The binder covered a patch of a SPOR domain-containing protein from Acidobacteriota, where one face of a helix lay beside a loop. The helix offered a mix of nonpolar, polar and charged side chains, and the loop added isoleucines and exposed backbone. The binder was a 124-residue nanobody. All structures and binding outcomes were computed, not measured.

Target sequence: MKNTKFIVKVNRGGTHVLQYVRRIDRTPIQTTINRKLALVMGRFTAEDAVKSLQNSRCSPELVSVQVRA

Starting nanobody: QVQLVESGGGLVQAGGSLRLSCAASRRPISDYTIAWFRQAPGKEREFVAKIRGSDGSTTYGDSVKGRFTISRDKGKNTVYLQMDSLKPEDTAVYYCAAALPAFARGRPEGYFYWGQGTQVTVSS

Here is the predicted structure of the unmutated complex.
Amino acid sequence: MKNTKFIVKVNRGGTHVLQYVRRIDRTPIQTTINRKLALVMGRFTAEDAVKSLQNSRCSPELVSVQVRA
Amino acid sequence: QVQLVESGGGLVQAGGSLRLSCAASRRPISDYTIAWFRQAPGKEREFVAKIRGSDGSTTYGDSVKGRFTISRDKGKNTVYLQMDSLKPEDTAVYYCAAALPAFARGRPEGYFYWGQGTQVTVSS
Repeated sequence: MKNTKFIVKVNRGGTHVLQYVRRIDRTPIQTTINRKLALVMGRFTAEDAVKSLQNSRCSPELVSVQVRA
Repeated sequence: QVQLVESGGGLVQAGGSLRLSCAASRRPISDYTIAWFRQAPGKEREFVAKIRGSDGSTTYGDSVKGRFTISRDKGKNTVYLQMDSLKPEDTAVYYCAAALPAFARGRPEGYFYWGQGTQVTVSS
């Protein structure tokens, strides 16, 4: 049975460098260019991360992923 | 998403104590850092204390260190602020707020979820 989870993709500072949220459990937020290391989250946590990252310096997006149950 | 409701405010004499509660619903407090901020008339909101819901790690503002204690009860999904040795300068509206831990700094801008506030008045 597959489960839908989420990662958060971020385009920083108007550049083409795509990053992914890596850690949200303490300041400062950590991101990575390696999609495989992205933090996998439930929908509500991922939505909160997107809200927290929305500003003039970031373009956060939810990305759904499937994980084996 | 998470909803926060403060209670426990009131009038107290200087030197007294008061305990505030922040009851959370719809989401577990373990997903967030919960903070208390306060705002006196004509002033900006001031960071008071925060607690990481998952492990109970705490941080205090300099003006309250040693007098206030923040704690949580995960079973009741509630955060408390014990305020001892109260001073007239502690008079303010006290707000609880929630943020993901990575964004939970000493400034209000990282917190998206706020309670309605509870008034604390400390008389001489």

Numbering ran sequentially along each chain, with no antibody scheme. In the starting model, CDR3 supplied most of the interface. Binder A102 formed a backbone-to-backbone hydrogen bond with target I24, while binder Y113 hydrogen-bonded to D48 and K51 on the target helix. From CDR1, Y32 also bonded to target D48. From CDR2, R52 bonded to the backbone of target D25, close to the like charge of target R26.

The first candidate changed binder F to H at position 103, in CDR3, where the phenyl ring rested against target I29, S52 and L53. Predicted affinity for the target: much worse. The complex could not be modelled with confidence. Histidine is smaller and more polar, and probably suited this largely nonpolar site poorly.

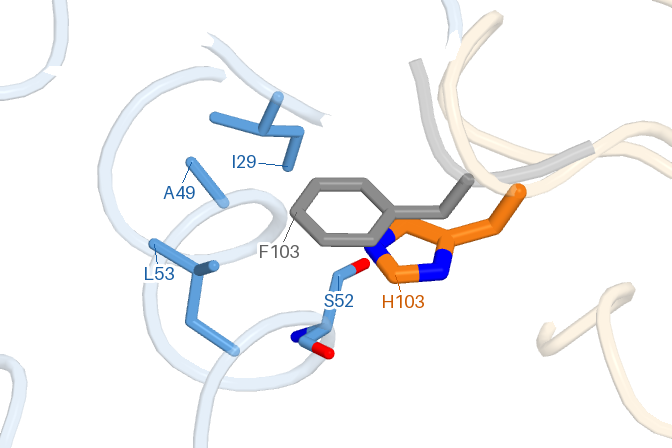
F to H at position 103, with the old side chain gray, the new one orange, and target I29, A49, S52 and L53 blue. Only one of the repeated predictions is pictured each time, with dashes for its possible hydrogen bonds; the discussion ignores those that don't recur across predictions.

Binding was evaluated for L to M at position 100, a CDR3 leucine touching target I24, D48 and A49. The substitution hurt predicted binding, and no reliable placement emerged. Methionine is also nonpolar, so the branched shape of leucine may have mattered.

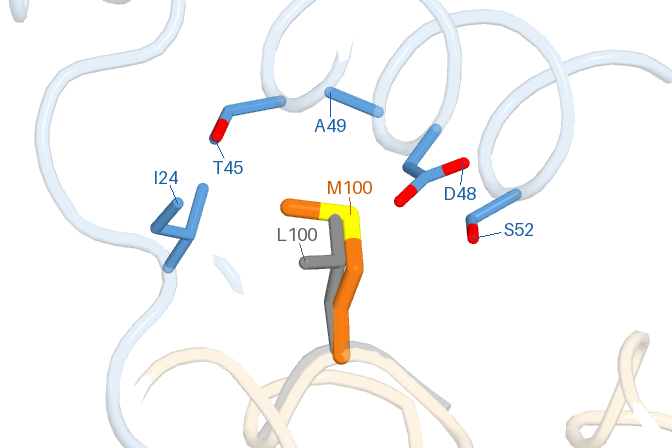
L to M at position 100, beside target I24, T45, D48, A49 and S52.

The next candidate carried P to S at position 101, where the CDR3 proline lay against target D25. With serine in place, the target was predicted to be engaged about as well as by the parent sequence. Serine kept the D25 contact and added a backbone hydrogen bond to target T27, perhaps offsetting the loss of proline's rigidity. The substitution was not carried forward.

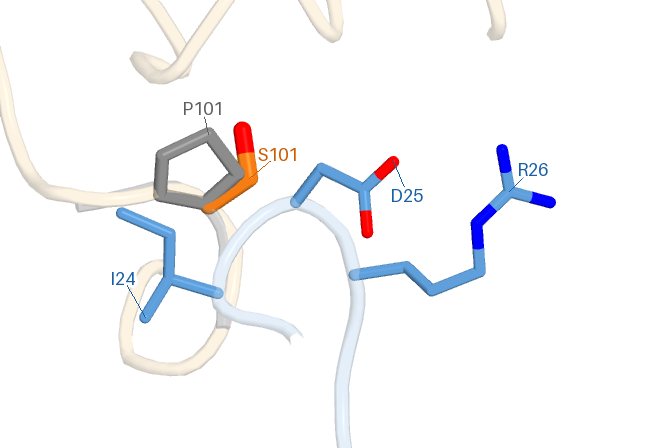
P to S at position 101, beside target I24, D25 and R26.

F to M at position 103 replaced the ring touching target I29, S52 and L53 with a flexible chain. Incorporating it was predicted to reduce affinity sharply. The binding arrangement was uncertain, but the result suggested that nonpolar character alone could not stand in for a broad, flat ring.

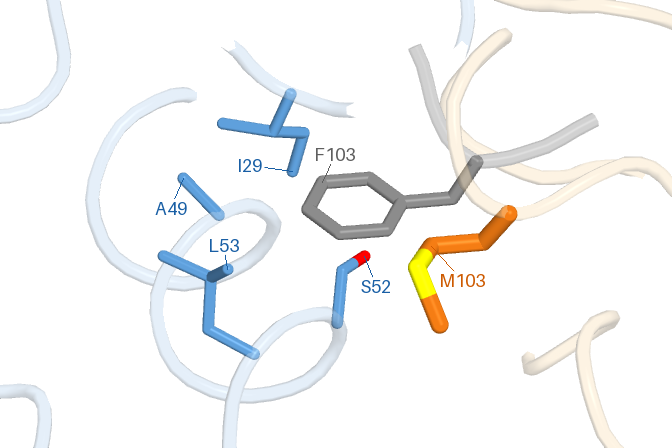
F to M at position 103, among target I29, A49, S52 and L53.

Logged F to R at position 103, again removing the phenyl contact with target I29, S52 and L53. Computed affinity: far worse, with no dependable model of the complex. Burying a charge beside isoleucine and leucine would likely have been costly.

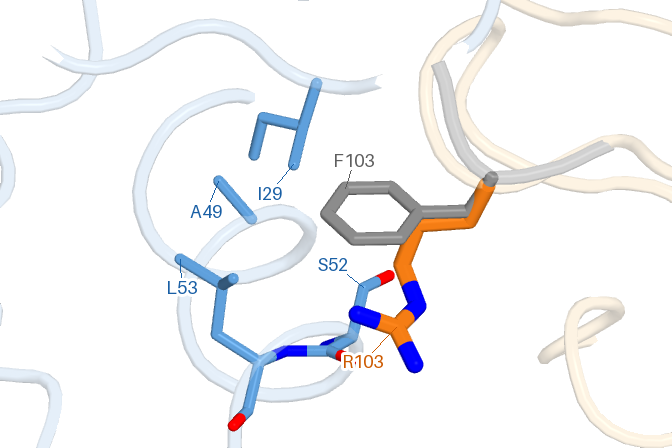
F to R at position 103, overlaid on the parent pose with target I29, A49, S52 and L53.

Binding was evaluated for F to D at position 112, where the CDR3 ring leaned on target K51 and S52. This badly hurt predicted binding. Aspartate could in principle pair with the lysine, but no trustworthy structure supported that. Losing nonpolar cover over the helix probably outweighed any attraction.

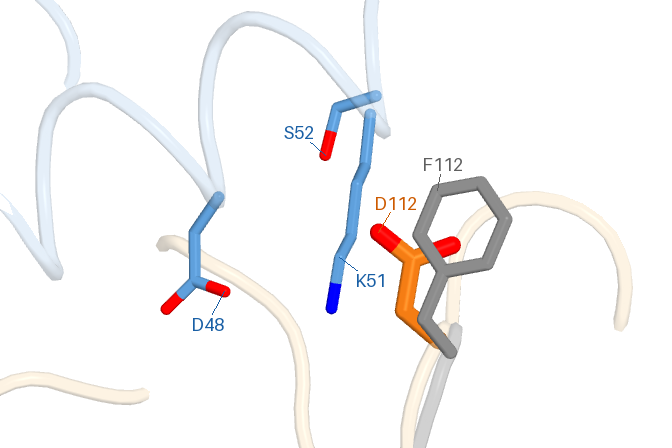
F to D at position 112, overlaid on the parent pose with target D48, K51 and S52.

A to D at position 104 altered a CDR3 alanine that only grazed target T27. With aspartate in place, modelled engagement was far poorer than for the parent sequence, and the nanobody had no convincing placement. So slight a contact did not explain the loss, though a larger, charged group may have disturbed the loop beside binder F103.

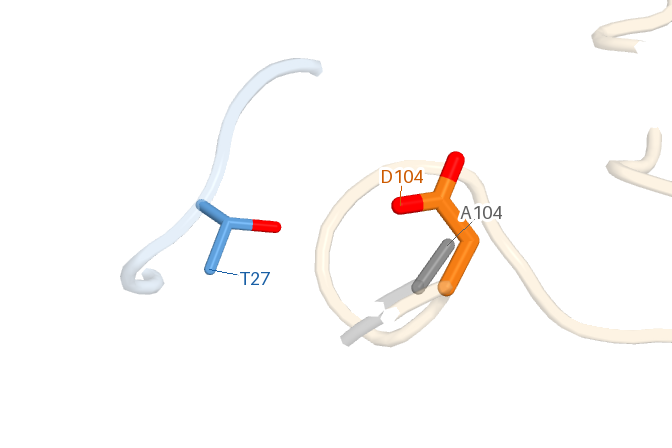
A to D at position 104, near target T27.

P to Y at position 101 put an aromatic ring where proline had met target D25. Incorporating it was expected to reduce affinity greatly. No new contacts could be assigned reliably. Tyrosine may have been too bulky to sit against the target loop.

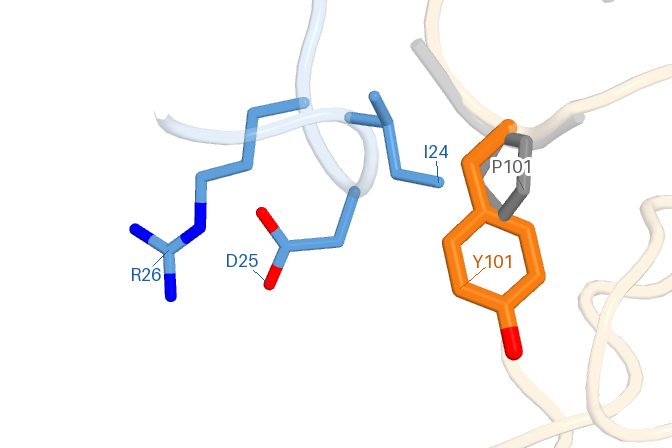
P to Y at position 101, with target I24, D25 and R26.

Logged P to W at position 101, exchanging the same proline at target D25 for the largest side chain. Predicted affinity: much worse. The complex was again poorly defined, and crowding was a plausible cause, as with tyrosine.

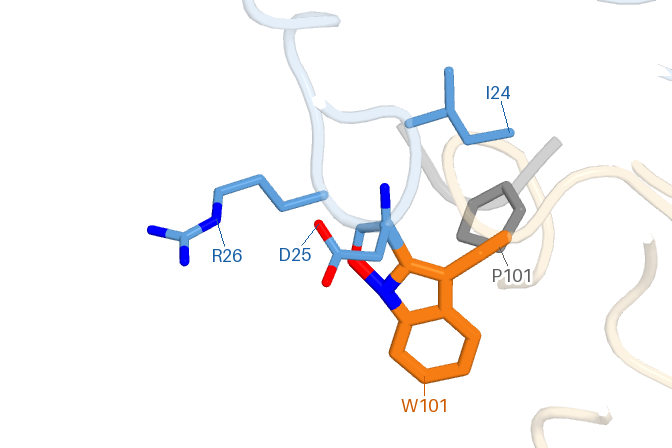
P to W at position 101, with target I24, D25 and R26.

Binding was evaluated for P to N at position 101, which offered target D25 a modest polar side chain in place of proline. It severely hurt predicted binding and left the pose in doubt. Since serine had been tolerated, neither polarity nor loss of the proline ring seemed sufficient explanation. The position apparently accepted only very compact residues.

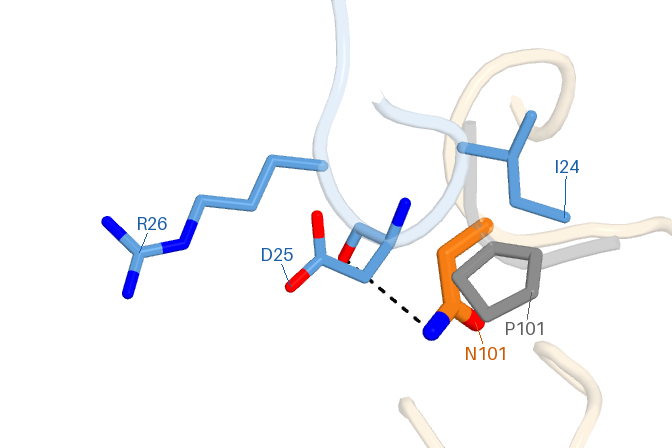
P to N at position 101, with target I24, D25 and R26.

R to Y at position 105 replaced a CDR3 arginine that brushed target T27 and P28. With tyrosine in place, the target was predicted to be engaged better than by the parent sequence. The ring settled against target T27, probably offering a firmer surface than the mobile, charged arginine. This candidate became the parent sequence.

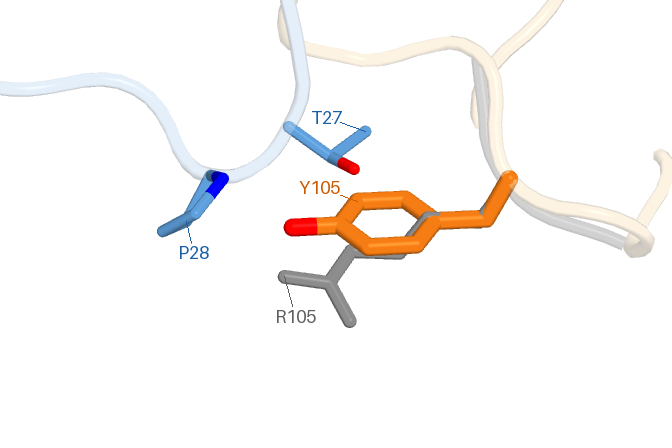
R to Y at position 105, near target T27 and P28.

G to D at position 106 changed a CDR3 glycine that had no lasting contact with the target. Incorporating it was predicted to boost affinity. Aspartate made no lasting contact either, so the interface did not explain the gain. Replacing glycine may have restrained the loop. The substitution joined Y105 in the parent sequence.

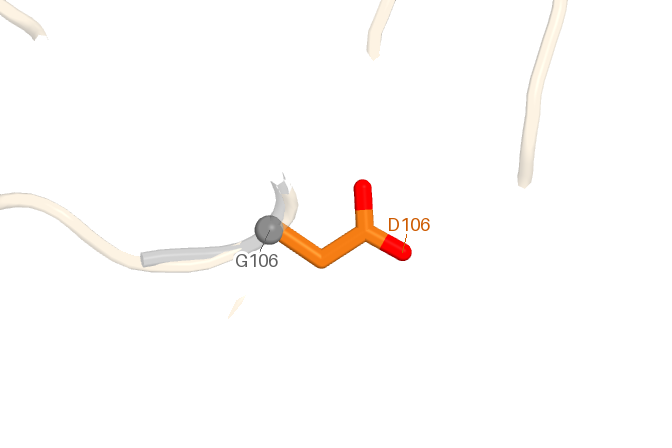
G to D at position 106, with no target residue close enough to be drawn.

Logged R to T at position 27 of the binder, where the CDR1 arginine lay against target F44. Computed affinity: far worse. Threonine made no consistent contact with the target. It was probably too short to reach a ring that arginine could meet with its long chain and flat, positively charged tip.

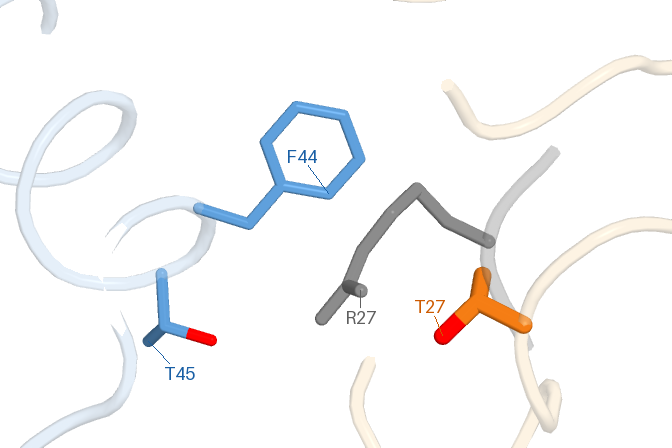
R to T at binder position 27, with target F44 and T45.

Binding was evaluated for F to Y at position 112, adding a hydroxyl to the ring that touched target K51 and S52. It neither clearly helped nor hurt predicted binding. Tyrosine stayed against K51 but no longer against S52, suggesting that the serine contact was dispensable. The parent sequence kept phenylalanine.

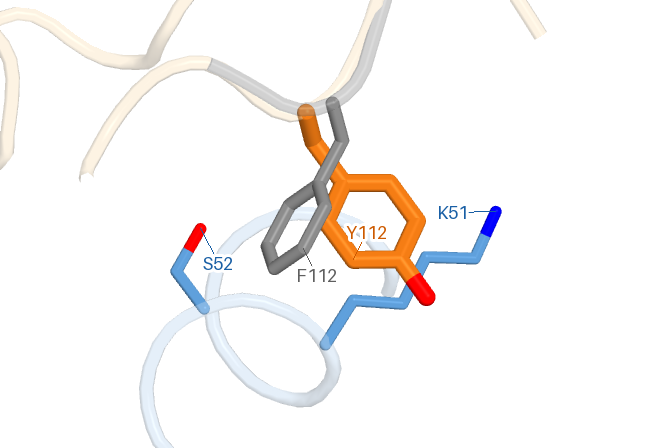
F to Y at position 112, beside target K51 and S52.

F to L at position 112 traded that ring on target K51 and S52 for a smaller, branched side chain. With leucine in place, modelled engagement was better than for the parent sequence. Leucine nestled against target D48 and K51, and likely fitted the helix more closely while keeping the nonpolar character that aspartate lacked. It was carried forward with Y105 and D106.

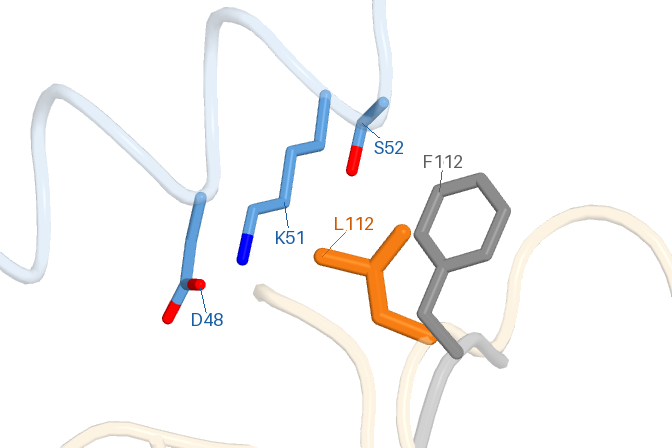
F to L at position 112, beside target D48, K51 and S52.

L to F at position 100 enlarged a residue that, in the current parent sequence, touched target D48 and A49. Incorporating it was predicted to reduce affinity steeply. Phenylalanine kept those contacts and also reached target I24 and T45, but binder Y113 lost its hydrogen bond to target K51. The ring may have shifted the interface, so that touching more of the target gave a poorer fit. Leucine was retained.

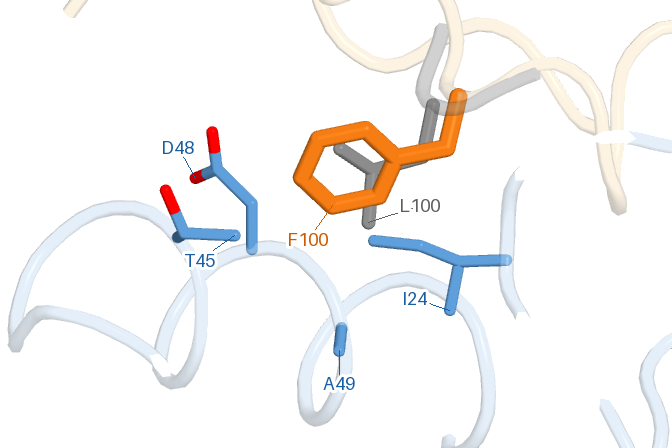
L to F at position 100, among target I24, T45, D48 and A49.

Logged R to I at position 27 of the binder, replacing the arginine on target F44 with a nonpolar residue. Predicted affinity: worse. Isoleucine still touched F44, binder V2 joined it there, and binder L100 regained target I24, but the bond from binder Y113 to target K51 was lost. Keeping contact with F44 may explain why the penalty was smaller than for threonine. The parent sequence stayed unchanged.

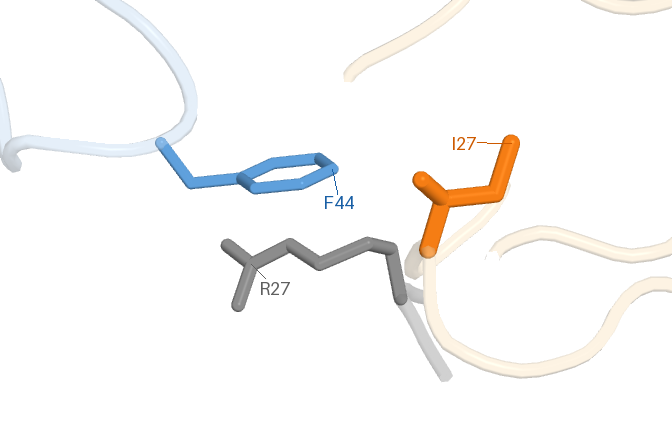
R to I at binder position 27, beside target F44.

The best design overall combined R to Y at position 105, G to D at position 106 and F to L at position 112. It was predicted to bind far better than the starting nanobody, and its interface was modelled with confidence.

Final sequence: QVQLVESGGGLVQAGGSLRLSCAASRRPISDYTIAWFRQAPGKEREFVAKIRGSDGSTTYGDSVKGRFTISRDKGKNTVYLQMDSLKPEDTAVYYCAAALPAFAYDRPEGYLYWGQGTQVTVSS

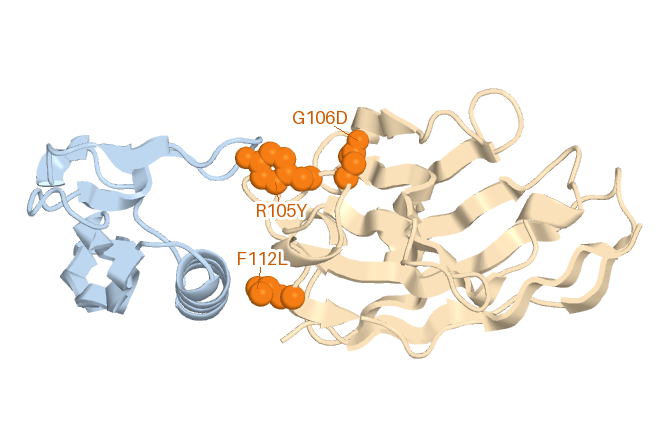
The whole final complex, with the target pale blue, the binder pale orange and the side chains that differ from the start shown as orange spheres.

The predictions favored a binder whose CDR3 bridged the target's loop and helix with closely fitted side chains. Binder position 103 called for phenylalanine against target I29, S52 and L53, and position 100 for leucine over target D48 and A49. Position 112 favored an uncharged, largely nonpolar group against target K51, with leucine ahead of the aromatic rings. Along the target loop, the preferences were compact proline or serine at binder position 101, alanine over aspartate at 104, and tyrosine at 105 against target T27. Aspartate at 106 helped without any steady contact. In CDR1, arginine at 27 was the best partner tried for target F44.

The final model also retained hydrogen bonds from binder Y32 and Y113 to target D48, from Y113 to target K51, and between the backbones of binder A102 and target I24, although those binder positions were never varied. The predictions argued against histidine, methionine or arginine at 103, methionine or phenylalanine at 100, larger residues at 101, aspartate at 104 or 112, and shorter side chains at 27. They also disfavored extra packing that came with the loss of the hydrogen bond to target K51.